# Shaping an antibody against a HicB-like antitoxin

An aspartate on a strand of the target anchors this site, with a loop of the antibody's heavy chain gathered around it. The target is a bacterial HicB-like antitoxin domain-containing protein from a toxin-antitoxin system, and the binder is an antibody Fv. All structures and binding effects described here are computed predictions, not laboratory measurements.

Target sequence: MRDLRQYPFEIHPLSDDDGGGYLISFPDFSECISDGETVEEAIQNGQDALAETIAALESIGQPVPEPGSGGDYSGKFIQRVPKSLHARLAARAKQEGVSMNSLVISFLSESLGKRETA

Starting design: VH: EVQLVESGGGLVKPGGSLRLSCAASGFFLSSYAMHWVRQTPEKRLEWVATIKLASGKKYFPDSVKGRFTISRDNAKNSLYLQMNSLRAEDTAVYYCARGGYTRDERLFDVMDVWGQGTTVTVSS VL: DIVMTQTPLSLSVTPGQPASISCKSSQRLLSSKGDNRLNWYLQKPGQSPQLLIYYASNRDSGVPDRFSGSGSGTDFTLKISRVEAEDVGVYYCMQGLQTPLTFGGGTKVEIK

Computed backbone of the complex, before any changes:
Amino acid sequence: MRDLRQYPFEIHPLSDDDGGGYLISFPDFSECISDGETVEEAIQNGQDALAETIAALESIGQPVPEPGSGGDYSGKFIQRVPKSLHARLAARAKQEGVSMNSLVISFLSESLGKRETA
Amino acid sequence: EVQLVESGGGLVKPGGSLRLSCAASGFFLSSYAMHWVRQTPEKRLEWVATIKLASGKKYFPDSVKGRFTISRDNAKNSLYLQMNSLRAEDTAVYYCARGGYTRDERLFDVMDVWGQGTTVTVSS
Amino acid sequence: DIVMTQTPLSLSVTPGQPASISCKSSQRLLSSKGDNRLNWYLQKPGQSPQLLIYYASNRDSGVPDRFSGSGSGTDFTLKISRVEAEDVGVYYCMQGLQTPLTFGGGTKVEIK
């Protein structure tokens, strides 16, 4: 059984234009939200929505995000680098016979692994 | 796939009652604001009711306030419109609509999924 | 109540030509968050309404980029840069600033 208290959540007030009250969301999930007229009510309703979301994912055999997993990361981002670094990456990728994308993934993975042991 | 399917429309006499149902699939009703919107024979669109996410706060225009109520059954993932004291001017195609999901506040009033509609005719 | 006025009531457009639909509200639609709460829907023949544009200028997912929305305050415009046969139907604007939520009277678009 998952401990639902381990999933982070975000709460913010809703303006009168949005009907007032408080919205709660769970960033580890793409579509897990709820609301309440008070913060306490929003938290309670949010916990109920979280339990329902997990049960639904399990019922259809979909993976349930782990607490703190970051949710909706696409795996895609854009980074601007100095022209000299870009040229070095391109040259190294050609030398090694891999795509520049594959080379960057390898370097990032290695660098993150070293930082985690430090 | 996200779908909304209305049912329960029909012919009813003035003063009568009718309950419309909207079955949702592909998402949890409790995570969205849900609306009923009707289209008159003149093709005008009129908002009829809203129910908020889990808080269940309800909103109605004056034309139906006190006569119509909106509710949902989360176990059946279904939305309902109870219509009482029906009048000829309530004749319309009734649509249920999803208000979007709302990690983002801007989606409360944005109706991004609509059902196919169910026809209510109020006449003698 | 906020009254939404659409013009024209109908358009006949030669395929490939532009179309423009106006929506005017009786009050400013600017929310406290800075969004113009004006949405556009298309109802194709025999279908239910579908979302095209939300908050004046944002296209819904899957809506072709020939559709564009603009405007602020009380004056809003939907433009179709080149009308295609599949664009036939009735276009409605709707304000979402305050209840009662209200729609424009609709603009019927036809192909000549």
């Amino acid at each position: 059984m998952r401990d639902l208290r381990q999933y982070p959540f975000e709460i913010h007030p809703l303006s009168d234009d949005d009907g007032g009250g408080y919205l709660i969301s769970f960033p580890d999930f793409s579509e897990c939200i709820s609301d309440g007229e008070t913060v306490e009510e929003a938290i309670q309703n949010g916990q109920d929505a979280l339990a329902e979301t997990i049960a639904a994912l399990e019922s259809i055999g979909q993976p349930v995000p782990e607490p703190g997993s970051g949710g909706d990361y696409s795996g895609k981002f854009i980074q601007r680098v100095p022209k000299s670094l870009h040229a070095r990456l391109a040259a190294r990728a050609k030398q090694e016979g891999v795509s520049m994308n594959s080379l960057v993934i390898s370097f990032l993975s290695e660098s993150l692994g070293k930082r985690e042991t430090a | 796939e996200v779908q909304l399917v209305e049912s329960g429309g029909g012919l009813v006499k003035p003063g009568g009652s009718l309950r419309l149902s909207c079955a949702a699939s592909g998402f949890f009703l409790s995570s969205y604001a849900m609306h009923w919107v009707r289209q008159t024979p003149e093709k005008r669109l009129e908002w009829v009711a809203t129910i908020k996410l889990a808080s269940g706060k309800k909103y109605f225009p004056d034309s139906v306030k006190g006569r119509f109520t909106i509710s949902r059954d989360n176990a059946k993932n279904s939305l309902y419109l109870q219509m009482n004291s029906l009048r000829a001017e309530d004749t319309a195609v009734y649509y249920c609509a999803r208000g979007g999901y709302t990690r983002d506040e801007r989606l409360f009033d944005v109706m991004d999924v609509w059902g196919q509609g169910t026809t209510v005719t109020v006449s003698s | 109540d906020i009254v939404m006025t659409q013009t024209p009531l109908s358009l006949s457009v030669t395929p490939g030509q532009p179309a423009s639909i106006s929506c005017k509200s009786s009050q400013r639609l600017l929310s406290s968050k800075g969004d113009n709460r004006l949405n556009w829907y298309l109802q194709k023949p025999g279908q239910s309404p579908q979302l095209l544009i939300y908050y004046a200028s944002n296209r819904d997912s899957g809506v072709p980029d020939r559709f564009s929305g603009s405007g602020s305050g009380t004056d809003f415009t939907l433009k179709i840069s080149r009308v295609e046969a599949e664009d036939v139907g009735v276009y409605y604007c709707m304000q979402g600033l305050q209840t009662p939520l209200t729609f424009g009277g609709g603009t019927k678009v036809e192909i000549k």

Numbering runs sequentially along each chain and follows no antibody convention. Binder residues are marked heavy or light, and all others belong to the target.

That aspartate is D35, which meets CDR-H2. CDR-H1 lies against E31 and a helix carrying E52, T53 and A56, while CDR-H3 and CDR-L1 face an acidic loop containing D17 and D18. Each mutant is made from the working design, meaning the best so far.

## The acidic loop and E31

Problem: A mutant carries heavy Y to H at position 32 and heavy D to W at position 109. Is it predicted to bind at least as well as the starting design?

Solution: Yes, it surpasses the start in the prediction, and both edits enter the working design. In CDR-H3, heavy D109 holds a negative charge close to D18. Tryptophan removes that charge and hydrogen bonds to the backbone of D17, while heavy R106 gains contact with L23. In CDR-H1, heavy H32 only grazes E31, losing the tyrosine's hydrogen bond. Relief of repulsion is a plausible cause, but neither edit is tested alone.

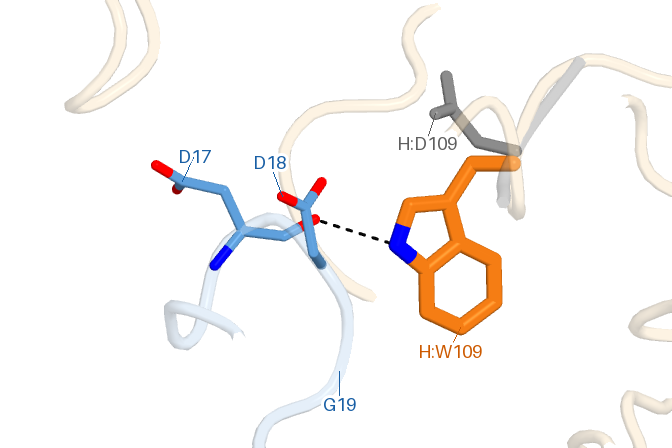
Heavy D to W at position 109, with the old side chain in gray, the new one in orange and target D17, D18 and G19 in blue. These views use one predicted model apiece and draw its polar contacts as dashes; the description keeps to bonds found in a majority of the models.

## The strands and the hydrophobic patch

Problem: Is heavy L to Q at position 53, together with heavy R to S at position 106, an upgrade for binding?

Solution: No, it is a large predicted downgrade, and the working design stands. Heavy L53 in CDR-H2 lies across I33, S34 and D35, whereas glutamine keeps only D35. Heavy R106 in CDR-H3 rests against H12 and L23, whereas serine merely brushes L14, D18 and L23. Both edits appear to uncover nonpolar surface. A new hydrogen bond from heavy H32 to E31 and contact between heavy F108 and G19 do not compensate.

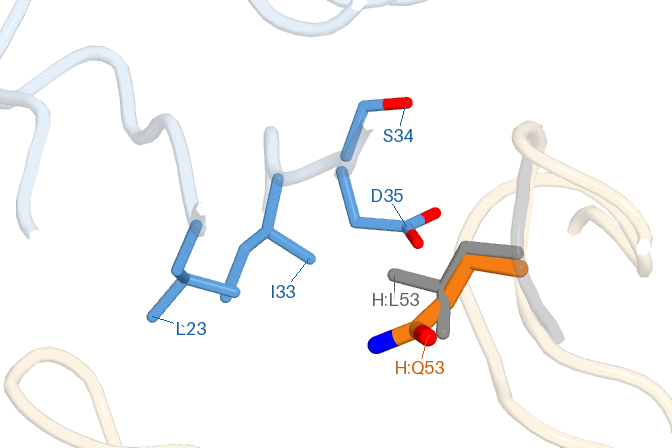
Heavy L to Q at position 53, beside target L23, I33, S34 and D35.

Problem: With only heavy L to Q at position 53, would the binder hold the target more firmly?

Solution: No, it is expected to hold less firmly, so leucine stays. Glutamine again gives up I33 and S34, and heavy R106 loses L23, although heavy S55 gains a hydrogen bond to E37. A polar amide probably suits the surface around I33 less well than a branched hydrocarbon. The drop is smaller than for the double mutant, which suggests that the serine carries its own cost.

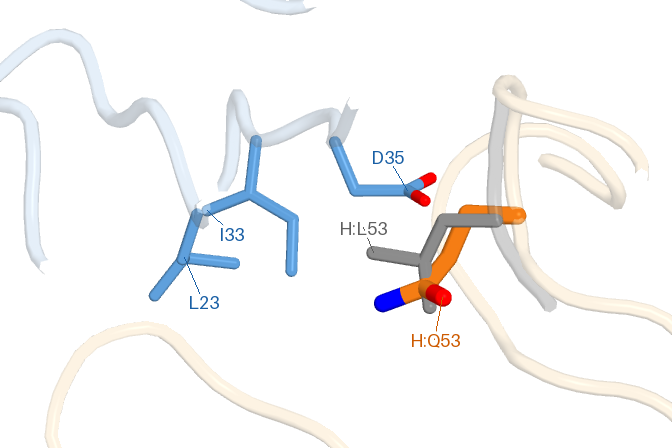
Heavy L to Q at position 53, with the old binder laid onto the new pose near target L23, I33 and D35.

Problem: A candidate must be at least as good as the working design. Does heavy R to Y at position 106 clear that bar?

Solution: Yes, it is predicted to bind better and becomes the working design. Arginine contacts H12 and L23, while tyrosine settles against L14 and L23. Nearby, heavy F108 gains G19 and heavy R103 loses P27. Although much of the site is acidic, this spot offers leucines, which likely suit an aromatic ring better than a charged group.

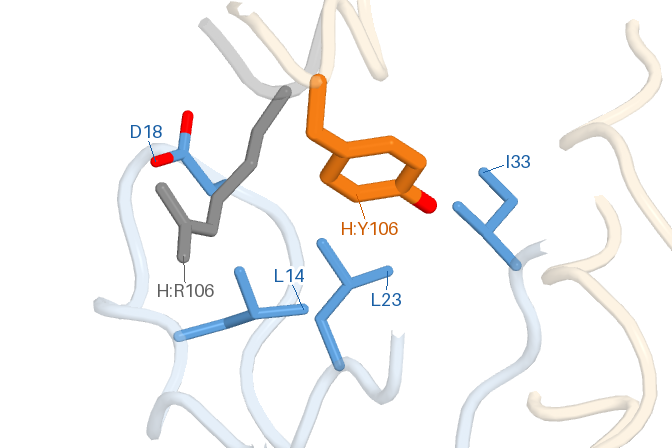
Heavy R to Y at position 106, with the old binder laid onto the new pose near target L14, D18, L23 and I33.

## Around D35 and D18

Problem: Does heavy K to N at position 52, with heavy Y to M at position 101, upgrade binding?

Solution: No, the computed result is a downgrade, and neither edit is kept. Heavy K52 in CDR-H2 forms salt bridges with D35 and E37 and hydrogen bonds to the backbone of G19 and G20. Short, neutral asparagine hardly reaches G19 and D35. In CDR-H3, heavy M101 covers E31 and I33 as the tyrosine does. The lost lysine network is the likelier cause, though the pairing leaves that unproven.

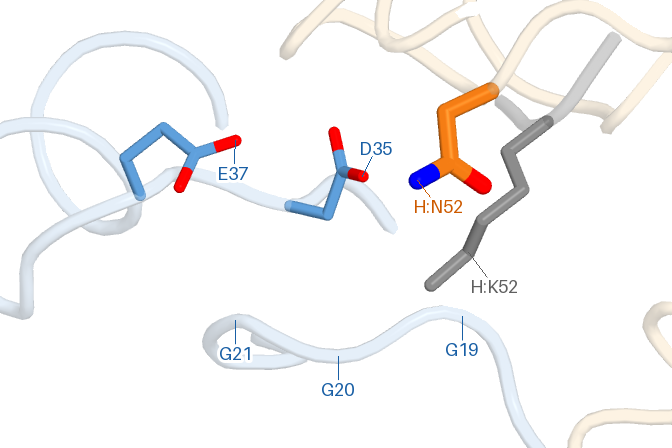
Heavy K to N at position 52, among target G19, G20, G21, D35 and E37.

Problem: Given light K to E at position 33 and light L to T at position 97, would the grip be firmer?

Solution: No, the modelled grip is weaker, and both edits are dropped. Light K33 in CDR-L1 forms a salt bridge with D18, whereas glutamate only skims S15. Light position 97, in CDR-L3, stays at the fringe of D17 with either residue. Heavy K52 also loses its bridge to E37. Reversing a charge beside the acidic loop may explain the decline, but that edit is not isolated.

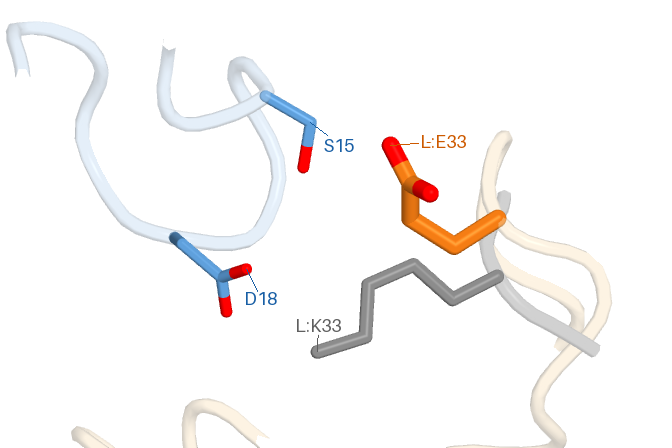
Light K to E at position 33, near target S15 and D18.

## The heavy loops CDR-H3 and CDR-H1

Problem: Does heavy Y to S at position 106 at least equal the working design?

Solution: No, its predicted binding falls short, so tyrosine stays. The ring's packing against L14 and L23 gives way to faint contact with L14 and D18, and heavy R103 regaining P27 does not offset this. Serine is presumably too small and polar to cover the leucines.

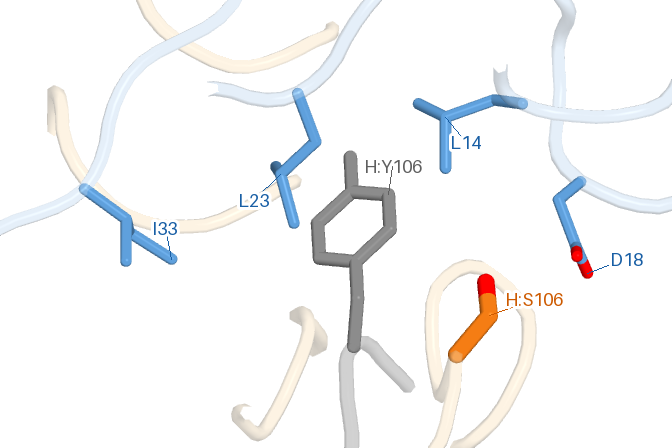
Heavy Y to S at position 106, facing target L14, D18, L23 and I33.

Problem: Is heavy L to F at position 29 an upgrade over the working design?

Solution: Yes, it is a predicted upgrade and is carried forward. Neither side chain at this CDR-H1 position makes lasting contact with the target, so direct contacts do not explain the gain. Heavy F28 and heavy H32 now lean on E31, and heavy Y101 hydrogen bonds to the backbone of C32. Meanwhile heavy F28 leaves E52 and heavy Y106 leaves L23. The larger residue may change how the loop sits.

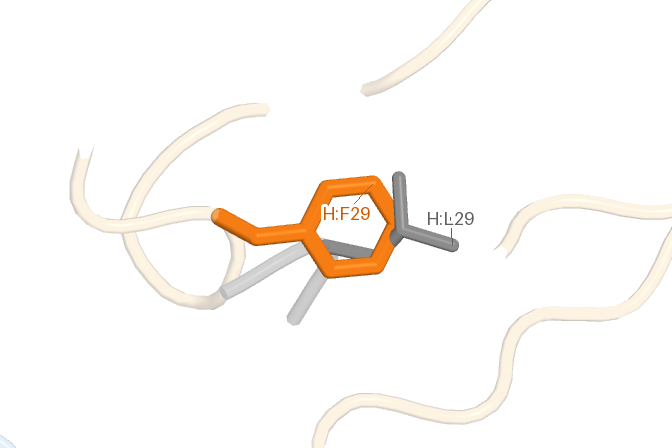
Heavy L to F at position 29, with no target residue close enough to be drawn.

## From E31 across to D17

Problem: Would heavy H to Y at position 32, plus light K to R at position 33, tighten the hold?

Solution: No, the expected hold is about as firm as before, and the working design is unchanged. Tyrosine reproduces the histidine's hydrogen bond and packing with E31. Light R33 remains positive but trades the salt bridge to D18 for a glancing contact. Unless the edits offset each other, that bridge seems dispensable when the charge is preserved.

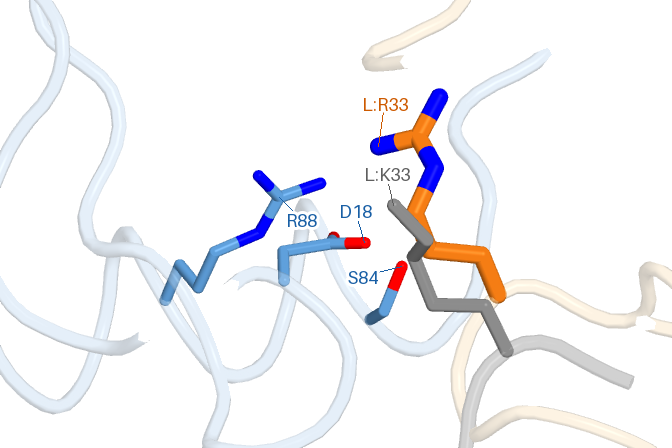
Light K to R at position 33, with target D18, S84 and R88.

Problem: Does heavy Y to F at position 106 meet the bar set by the working design?

Solution: Yes, it matches it in predicted binding, without replacing it. Tyrosine at this stage contacts L14 and D18, while phenylalanine covers L14, L23 and I33. Heavy Y101 loses its bond to C32. The tie suggests that the ring matters more than its hydroxyl.

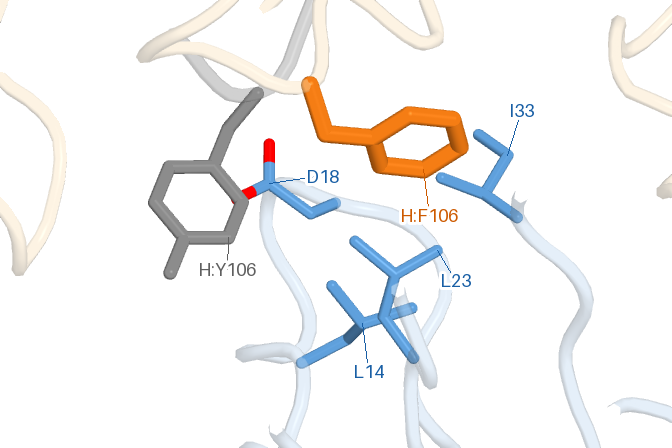
Heavy Y to F at position 106, with the old binder laid onto the new pose near target L14, D18, L23 and I33.

Problem: Is light L to D at position 97 a step up for binding?

Solution: No, it is computed to be a sideways move, and leucine stays. Leucine scarcely meets D17, and aspartate places a like charge near it with no evident penalty. Perhaps water screens the repulsion at this peripheral spot. Such tolerance also hints that the earlier double mutant of the light chain suffers mainly from its glutamate.

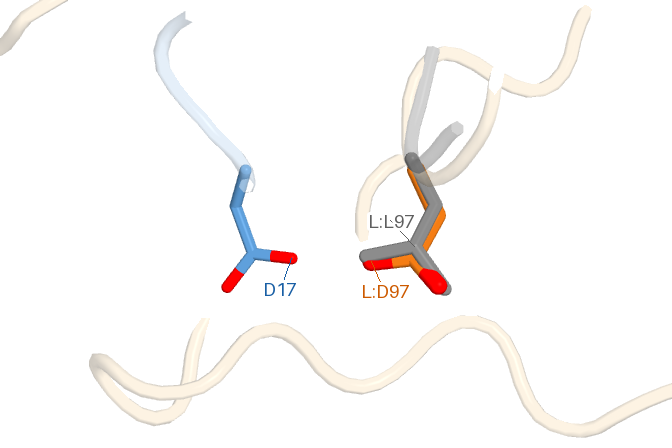
Light L to D at position 97, next to target D17.

Problem: With heavy H to R at position 32 and heavy F to L at position 108, would the binder hold on more firmly?

Solution: Yes, more firmly according to the prediction, and both edits join the working design. Heavy R32 forms a salt bridge with E31 in place of the histidine's hydrogen bond and packing. In CDR-H3, heavy L108 only grazes D18 and G19, where phenylalanine lies against both. Heavy Y106 regains L23, while heavy K52 loses its bridge to D35. The new charge pair is an appealing explanation, but the credit cannot be assigned to either edit.

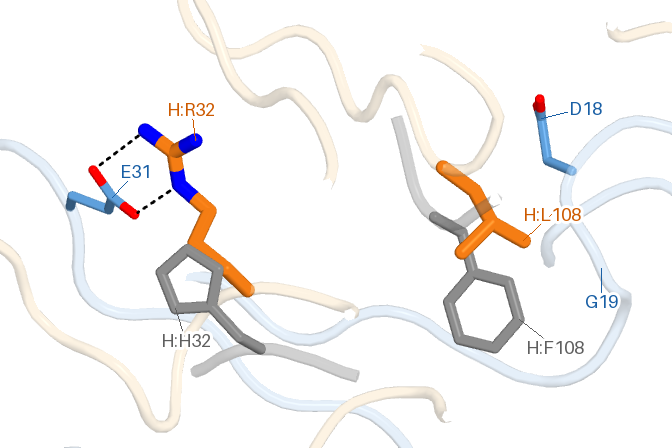
Heavy F to L at position 108 and heavy H to R at position 32, with target D18, G19 and E31.

## The serines of CDR-H1 and CDR-L1

Problem: Is a mutant with heavy S to M at position 31 and heavy L to Q at position 108 at least as good as the working design?

Solution: Yes, its modelled binding is about equal, though it is not adopted. Heavy S31 hydrogen bonds to the backbone of I33, while methionine instead nestles against E31, C32 and A49. Heavy Q108 loses even the leucine's faint contacts, and heavy K52 loses its links to G19 and E37. New packing may roughly balance the lost polar contacts.

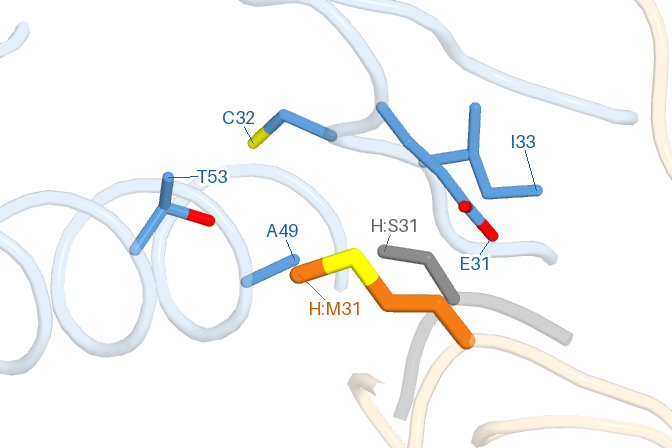
Heavy S to M at position 31, beside target E31, C32, I33, A49 and T53.

Problem: Do heavy K to N at position 57 and light S to Y at position 31 amount to an upgrade?

Solution: No, they are a predicted downgrade and are set aside. In CDR-H2, heavy N57 hydrogen bonds to E37, which the lysine hardly reaches. Light Y31 keeps the serine's contact with D17 and adds packing and a hydrogen bond with S15. However, light S32 loses its hydrogen bonds to D17, and heavy K52 loses its bridge to E37. Either edit may be gaining contacts at a neighbour's expense.

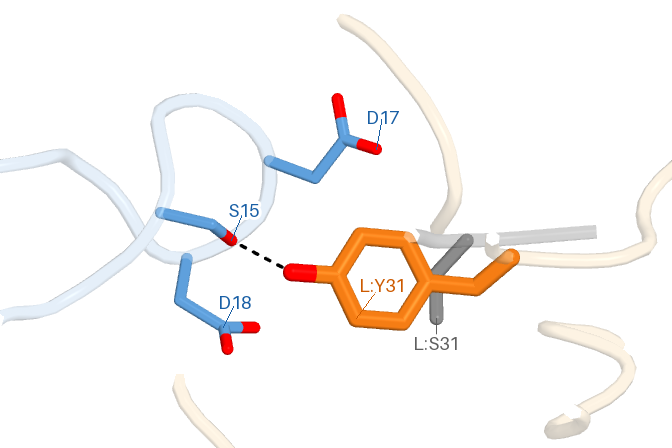
Light S to Y at position 31, near target S15, D17 and D18.

## The whole interface

The best design overall carries five changes from the start, all in the heavy chain: L to F at position 29, Y to R at 32, R to Y at 106, F to L at 108 and D to W at 109. It is predicted to bind far better than the start, and its interface is modelled with confidence.

Final design: VH: EVQLVESGGGLVKPGGSLRLSCAASGFFFSSRAMHWVRQTPEKRLEWVATIKLASGKKYFPDSVKGRFTISRDNAKNSLYLQMNSLRAEDTAVYYCARGGYTRDEYLLWVMDVWGQGTTVTVSS VL: DIVMTQTPLSLSVTPGQPASISCKSSQRLLSSKGDNRLNWYLQKPGQSPQLLIYYASNRDSGVPDRFSGSGSGTDFTLKISRVEAEDVGVYYCMQGLQTPLTFGGGTKVEIK

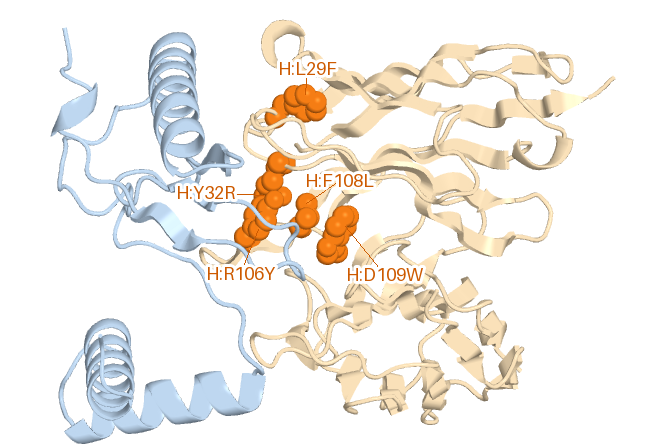
The final complex, with the target in pale blue, the binder in pale orange and side chains that differ from the start as orange spheres.

The predictions favor hydrophobic cover over the target's nonpolar residues: leucine at heavy 53 along I33 to D35, and tyrosine or phenylalanine at heavy 106 over L14 and L23. Phenylalanine at heavy 29 helps, apparently indirectly. Single edits support each of these choices.

With less certainty, since the evidence comes from paired edits, they favor positive partners for the acids: heavy R32 for E31, heavy K52 for E37 and the nearby glycine backbone, and lysine or arginine at light 33 near D18. Neutral tryptophan likewise seems preferable to aspartate at heavy 109. Heavy A54 and heavy S55 hold D35, and light S32 and light R37 hold the acidic loop, although these positions are never varied.

The predictions disfavor glutamine at heavy 53 and serine at heavy 106. They probably also disfavor a short neutral residue at heavy 52, an acid at light 33, and new contacts that displace existing bonds to D17 or E37.